# Shaping an antibody Fv against Centromere protein X

Our target was Centromere protein X: MAEKDEEICFKKDTISKLLSSLFKEDKTKLSGDAVLLMAEMLKVFVQEAAVRSQKQAESEDCDQVDIEHFEKILPQLLLDF

The starting Fv, with each chain numbered sequentially, was: VH: EVKLLESGPGLVQPSQTLSLTCTVSGFLFDFGKNSWVRQPPGKGLEWIAAIGADDTTAYNSALKSRLSINRDTSKSQVFLKMNSLQTEDTAIYFCTRSEPFRPLPYWGPGTMVTVSS VL: DIQMTQSPPSLSASLGDKVTITCQASQDIGGSLAWYQQKPGKAPRQLIRYTDLLLLGTPSRFSGSGSGRDFSFSISNVASEDIASYYCLQTLSGYTFGAGTKLEIK

Here is the predicted structure of the unmutated complex.
Amino acid sequence: MAEKDEEICFKKDTISKLLSSLFKEDKTKLSGDAVLLMAEMLKVFVQEAAVRSQKQAESEDCDQVDIEHFEKILPQLLLDF
Amino acid sequence: EVKLLESGPGLVQPSQTLSLTCTVSGFLFDFGKNSWVRQPPGKGLEWIAAIGADDTTAYNSALKSRLSINRDTSKSQVFLKMNSLQTEDTAIYFCTRSEPFRPLPYWGPGTMVTVSS
Amino acid sequence: DIQMTQSPPSLSASLGDKVTITCQASQDIGGSLAWYQQKPGKAPRQLIRYTDLLLLGTPSRFSGSGSGRDFSFSISNVASEDIASYYCLQTLSGYTFGAGTKLEIK
């Protein structure tokens, strides 16, 4: 992904806390690079979901992207990820 | 800046084994899938093989028995071996790389391999 | 394996023309198709992914369309820098390039 649109991204602290809160062992550590990887992957996923759901809505002559549009594109989106 | 650079022997003889190296740099994360694609002179593109970050491999079925793809993450290198070379294996061999949702946007300049006695 | 039938194998156009290249897949591939431009002596450049999504830096006169098995790639207002070979690539399962289309400007 190009760096051009990095103005909007997930906060690293949010990703770090979410991941850490699910570790079963208190001694489990989380590297900064792992947090950056997860933040980037999630951003890329959301961006593609937005593009495909808009195309789905347009194909149905809808000017609003609704949950139905996401439901229709998610199976293929997950396979392409 | 993303870069892929192929290196290989140039000229090889029939029945020998081709060994190609692709050096990969400039990616933010080292988890993309790498592929090899070849192009015989004056002809089209042919995908050959791929290797993922988990070392899962895939091969073109027509060539599979002669191919081996490997990588060395410590050197950021991907390797292709092709056994039992014949003159029809003469081609430019390109290293390529994918990202999630983006198949094969990155290409090296290619390296020419000529198979001749 | 998924086969890709690309046509025509060559095209001759005048500057300013609109040209269209087609690819047909042997099975339904959804939208999993990319288009490449290759100028003589150069590596291929991806222009379009997922049927019609232009990569950064692809001029807007390039477009893609289609779904399922039938796909089209068009260049409107053909310019001299568009002299190249063009390839489709299916990306659903394995990778298969079309045979290519050579574009010449007369």

Every structure and binding outcome here was a prediction from a modelled interface, and none was measured.

## 1. Heavy F101L / light L53P

Against the starting design, our first lead, the heavy F101L / light L53P variant lost heavily on predicted affinity. Heavy Phe101, in CDR-H3, had nestled among target Val44, Phe45, Glu48, Leu77, Asp80 and Phe81, while light Leu53, in CDR-L2, had rested on target Val51. The variant could not be placed reliably on the target, and this step alone could not divide the blame.

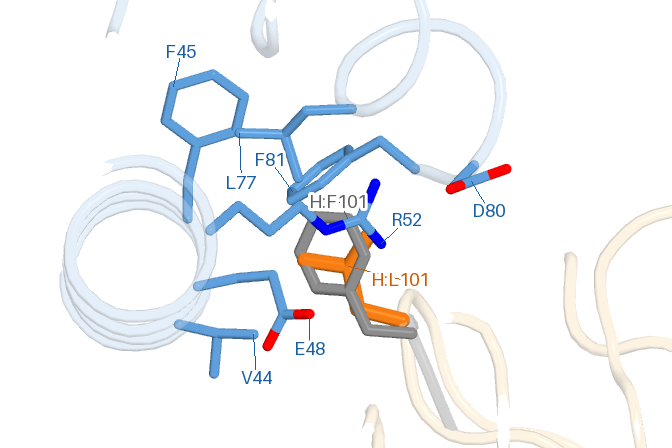
Heavy F101L is shown near target Val44, Phe45 and Phe81, with the old side chain gray, the new one orange and target residues blue. Dashes in these pictures mark polar contacts in a single prediction; only those that persist from model to model count as bonds in the text.

## 2. Heavy F101S

In predicted binding, the heavy F101S variant was severely impaired. No dependable bound structure emerged, and this time a single change was responsible. Serine is small and polar, so it presumably could not cover the largely hydrophobic patch where the ring had sat.

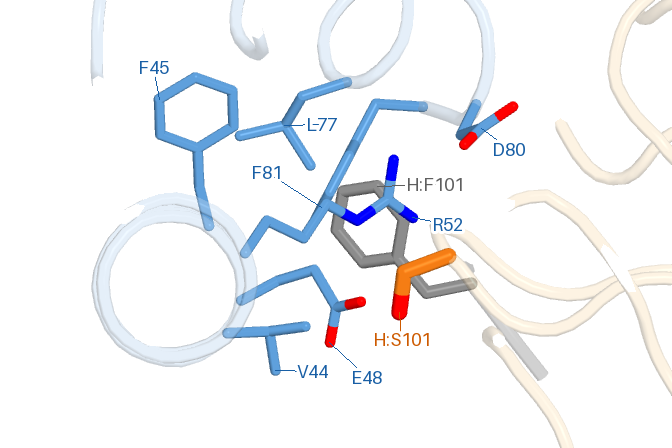
Heavy F101S is shown among target Val44, Phe45, Leu77 and Phe81.

## 3. Heavy F101H

Carrying heavy F101H, the Fv was predicted to be a far weaker binder than the current lead. Histidine kept a flat ring, yet the model again found no convincing placement. A smaller, more polar ring was apparently a poor partner for target Phe45, Leu77 and Phe81.

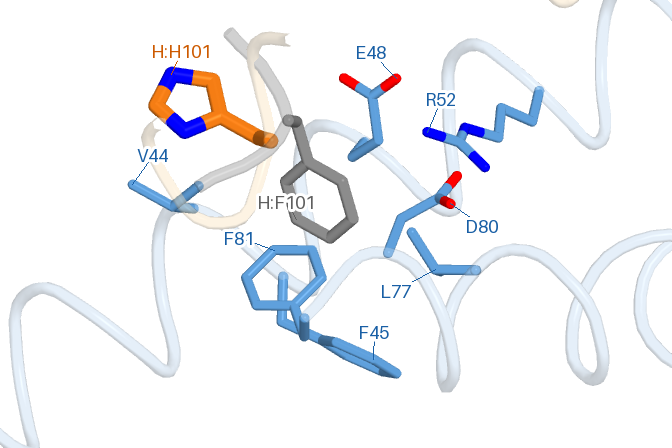
Heavy F101H appears beside target Phe45, Leu77 and Phe81.

## 4. Heavy F101M / light Y50Q

The next changes were heavy F101M / light Y50Q, and the predicted hold on the target was much looser. Away went both the CDR-H3 ring and light Tyr50, the CDR-L2 ring that had lain against target Arg52. Flexible side chains may have replaced those flat surfaces poorly, but there was no trustworthy complex to inspect. The starting design remained the current lead.

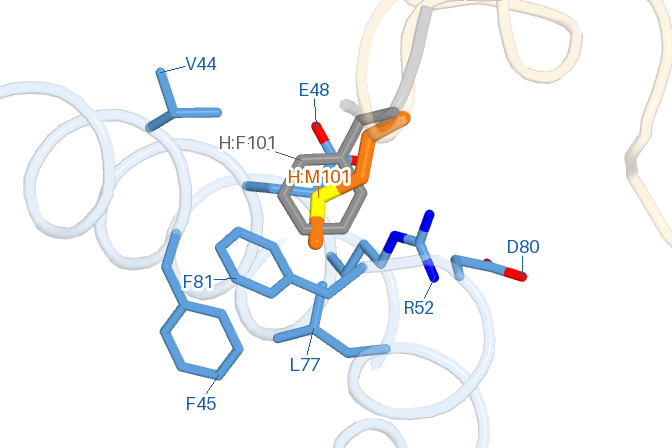
Heavy F101M is drawn with target Phe45, Glu48, Arg52 and Phe81.

## 5. Light L92Y

Built from the current lead, the light L92Y variant was the stronger predicted binder. In CDR-L3, leucine had only grazed target Gln76, whereas tyrosine lay against it and made a hydrogen bond through its own backbone. Elsewhere, heavy Phe101 gained a backbone-to-backbone hydrogen bond with target Asp80, and light Tyr50 reached target Lys55. The larger residue seemed to help the wider interface settle, and this variant became the current lead.

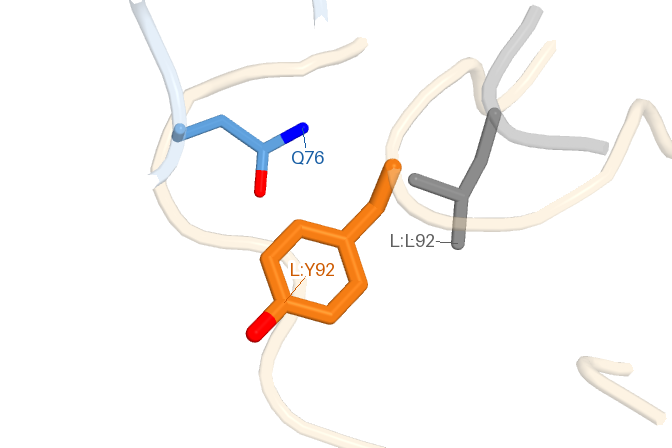
Light L92Y is shown next to target Gln76.

## 6. Heavy F101Y

Against the current lead, the heavy F101Y variant lost on predicted affinity. Notice how little changed: tyrosine touched the same target residues as phenylalanine. It gained a hydrogen bond to the backbone of target Leu77 but gave up the backbone bond with target Asp80. Accommodating a hydroxyl in this greasy site probably cost more than the new bond repaid.

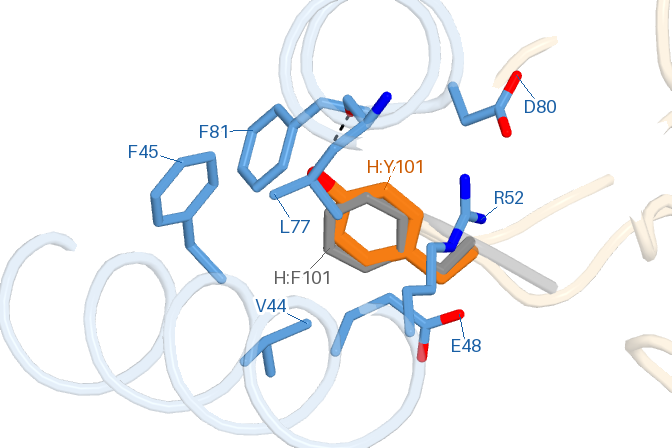
Heavy F101Y appears among target Phe45, Leu77, Asp80 and Phe81.

## 7. Heavy F101Y / light S32R

As for predicted binding, the heavy F101Y / light S32R variant was badly impaired. Light Ser32, in CDR-L1, had only brushed target Gln76 and Asp80. You might have expected arginine to pair with that aspartate, but no reliable binding arrangement appeared. Since the tyrosine alone had cost less, the arginine probably added harm, perhaps through crowding.

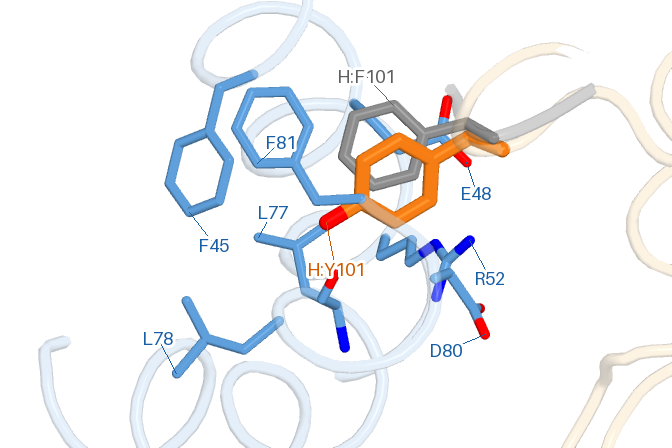
Heavy F101Y is shown near target Phe45, Leu77 and Asp80, with the variant laid onto the earlier design's pose.

## 8. Light G31L

With light G31L, the Fv was expected to bind more strongly than the current lead. This CDR-L1 glycine had made no lasting contact. Leucine reached target Lys55, and light Leu53 now touched that lysine too. Remember that lysine has a long hydrocarbon stem beneath its charge, which plausibly suited both leucines. The change was carried forward alongside light L92Y.

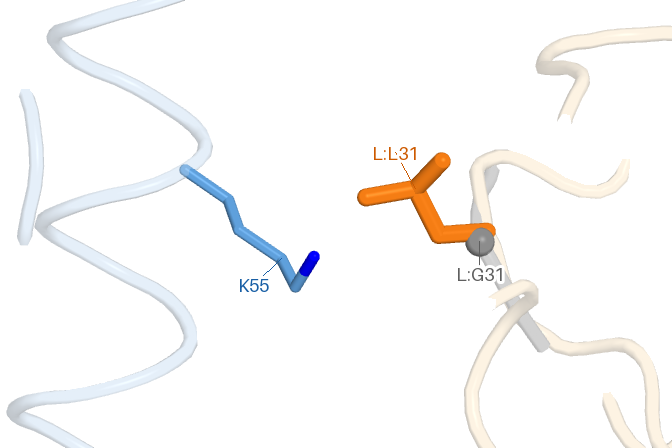
Light G31L is drawn beside target Lys55.

## 9. Heavy D30F/F31P

Then came heavy D30F/F31P, and the modelled hold on the target was tighter. In CDR-H1, heavy Asp30 had lacked a steady partner, but phenylalanine there spread across target Glu40, Met41 and Val44. Heavy Phe31 had touched target Leu37 and Met41, and proline kept only the methionine. Heavy Phe29 also regained contact with target Glu40.

The new ring may have buried more helix surface while proline shaped the loop, although neither change was tested alone. Both joined the current lead.

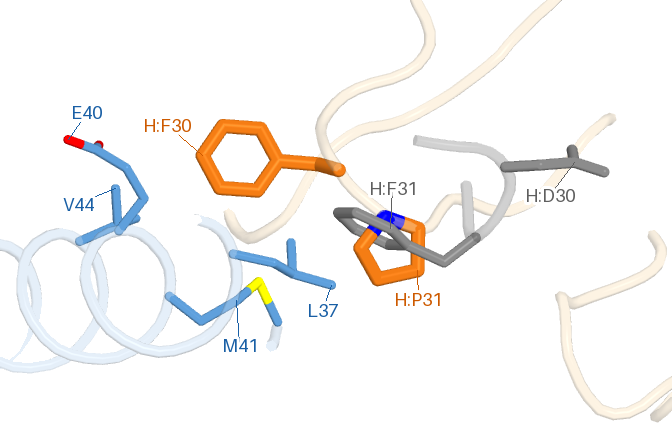
Heavy D30F/F31P is shown with target Leu37, Glu40, Met41 and Val44.

## 10. Light L53I

Made from the current lead, the light L53I variant was predicted to be neither appreciably stronger nor weaker. Isoleucine stayed against target Lys55 but let go of target Val51, suggesting that the valine contact mattered little. The current lead kept its leucine.

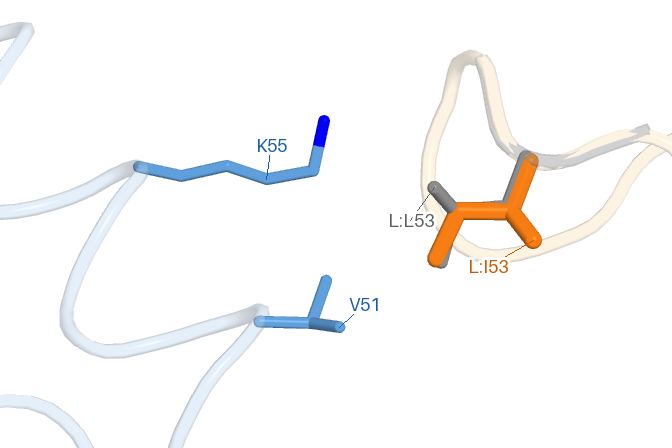
Light L53I appears with target Val51 and Lys55.

## 11. Heavy F101R

Against the current lead, the heavy F101R variant lost by a wide margin on computed affinity. Arginine still met target Val44, Glu48 and Phe81, but no longer Phe45, Leu77 or Asp80, and the backbone hydrogen bond vanished. Heavy Pro31 also came away from target Met41. Despite the nearby acids, a positive charge was apparently no substitute for a nonpolar ring.

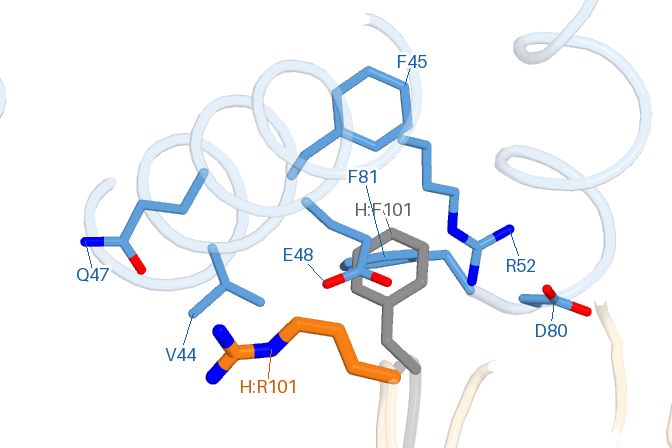
Heavy F101R is shown among target Val44, Glu48, Asp80 and Phe81.

## 12. Heavy F29N

In predicted binding, the heavy F29N variant was essentially unchanged. The CDR-H1 ring had leaned on target Leu37 and Glu40, while asparagine merely skimmed Leu37. So an aromatic residue could sit in the interface and seemingly contribute little. The change was not kept.

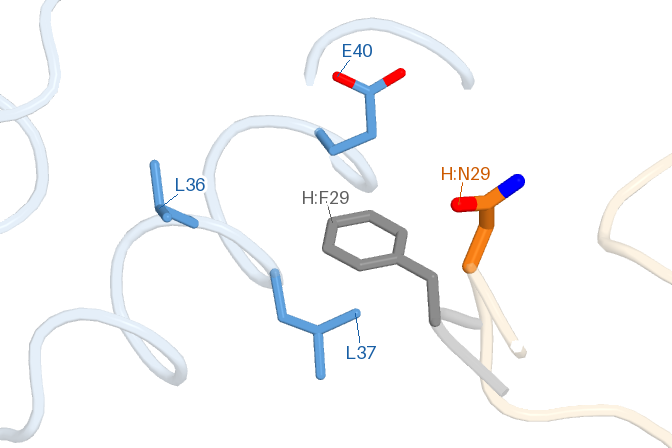
Heavy F29N is drawn near target Leu36, Leu37 and Glu40.

## 13. Heavy F101H

Carrying heavy F101H, now on the updated background, the Fv was predicted to bind far more weakly than the current lead. This time we had a structure to examine: histidine retained only target Val44 and lost the backbone bond with target Asp80. The gains in other loops had evidently not made the phenylalanine dispensable.

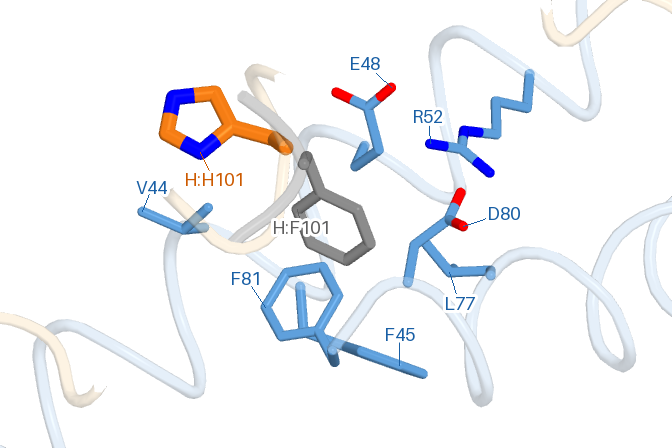
Heavy F101H appears with target Val44, Phe45, Asp80 and Phe81.

## 14. Light L53P

Here the change was light L53P alone, and the predicted hold was looser. Leucine had covered target Val51 and Lys55, whereas proline scarcely reached the lysine. Because isoleucine had given up the valine without penalty, the likelier causes were the fading lysine contact or proline's constraint on the CDR-L2 backbone.

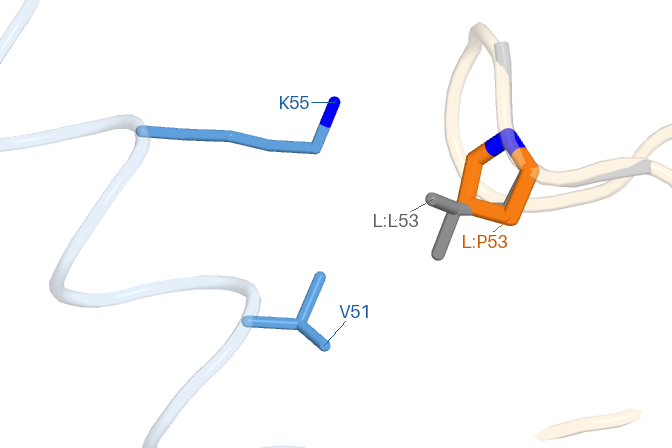
Light L53P is shown beside target Val51 and Lys55.

## 15. Light Y50V/D52Y

Built from the current lead, the light Y50V/D52Y variant was much the weaker predicted binder. In CDR-L2, light Val50 kept target Arg52 but traded target Lys55 for Gln76. Light Tyr52 lay against Lys55 without the salt bridge that aspartate had made.

The effects spread. Light Leu31 left target Lys55 for Gln76, and its backbone and light Ser32 both hydrogen-bonded to that glutamine. Light Tyr92 lost its own bond there, and heavy Pro31 lost target Met41. The new contacts apparently could not repay the disruption around the lysine, though neither change could be singled out.

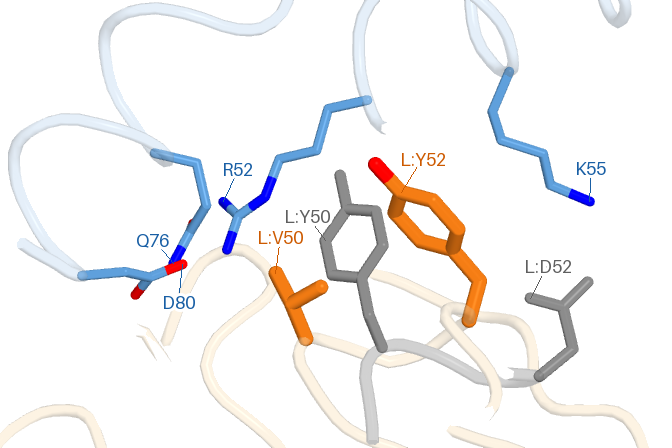
Light Y50V/D52Y is drawn with target Arg52, Lys55, Gln76 and Asp80.

## 16. Heavy P100N / light R49S

Against the current lead, the heavy P100N / light R49S variant lost heavily on predicted affinity. Heavy Pro100, in CDR-H3, had sat against target Met41 and Phe81, and asparagine touched target Val44 instead. In the light framework, Arg49 had formed a salt bridge with target Glu48, while serine found no stable partner.

Heavy Arg102 took over that bridge, but heavy Phe101 lost its backbone bond with target Asp80, and heavy Phe29 left target Leu37. Perhaps the proline had braced CDR-H3, though the paired changes left that unproven.

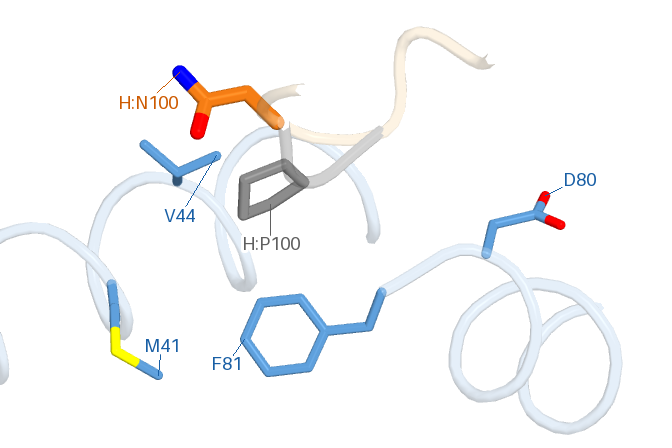
Heavy P100N appears among target Met41, Val44, Asp80 and Phe81.

## The resulting design and what the target favored

The best design came from step 9, combining heavy D30F/F31P with light G31L/L92Y. It was predicted to bind far better than the start, with moderate confidence in the modelled interface.

Its sequence was: VH: EVKLLESGPGLVQPSQTLSLTCTVSGFLFFPGKNSWVRQPPGKGLEWIAAIGADDTTAYNSALKSRLSINRDTSKSQVFLKMNSLQTEDTAIYFCTRSEPFRPLPYWGPGTMVTVSS VL: DIQMTQSPPSLSASLGDKVTITCQASQDIGLSLAWYQQKPGKAPRQLIRYTDLLLLGTPSRFSGSGSGRDFSFSISNVASEDIASYYCLQTYSGYTFGAGTKLEIK

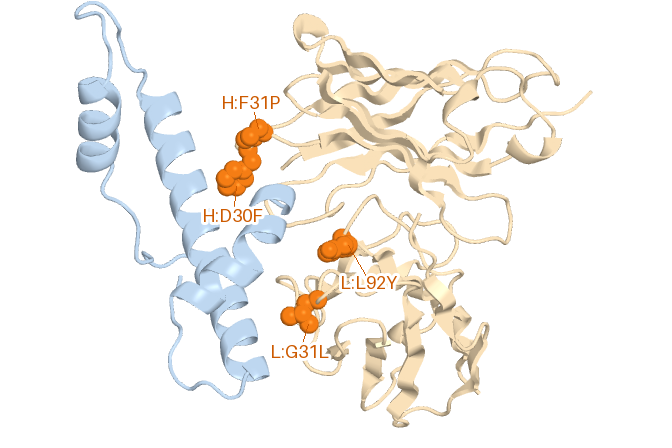
The whole final complex is shown with the target pale blue, the binder pale orange and the side chains that differ from the start as orange spheres.

So what did this target want? Above all, the predictions favored phenylalanine at heavy 101, against target Val44, Phe45, Leu77 and Phe81. Beside it, they favored the nonpolar pair of heavy Phe30 and Pro31 over target Met41. On the light chain, they favored Tyr92 against target Gln76 and aliphatic side chains around target Lys55: leucine at 31, and leucine or isoleucine at 53. Heavy 29 was more forgiving, accepting asparagine.

Paired changes gave less direct support for keeping the rigid heavy Pro100, the aromatic light Tyr50, and the salt bridges from light Arg49 to target Glu48 and light Asp52 to target Lys55. The predictions argued against proline at light 53, probably against arginine at light 32, and most consistently against small, polar or charged replacements at heavy 101, where even an added hydroxyl carried a cost.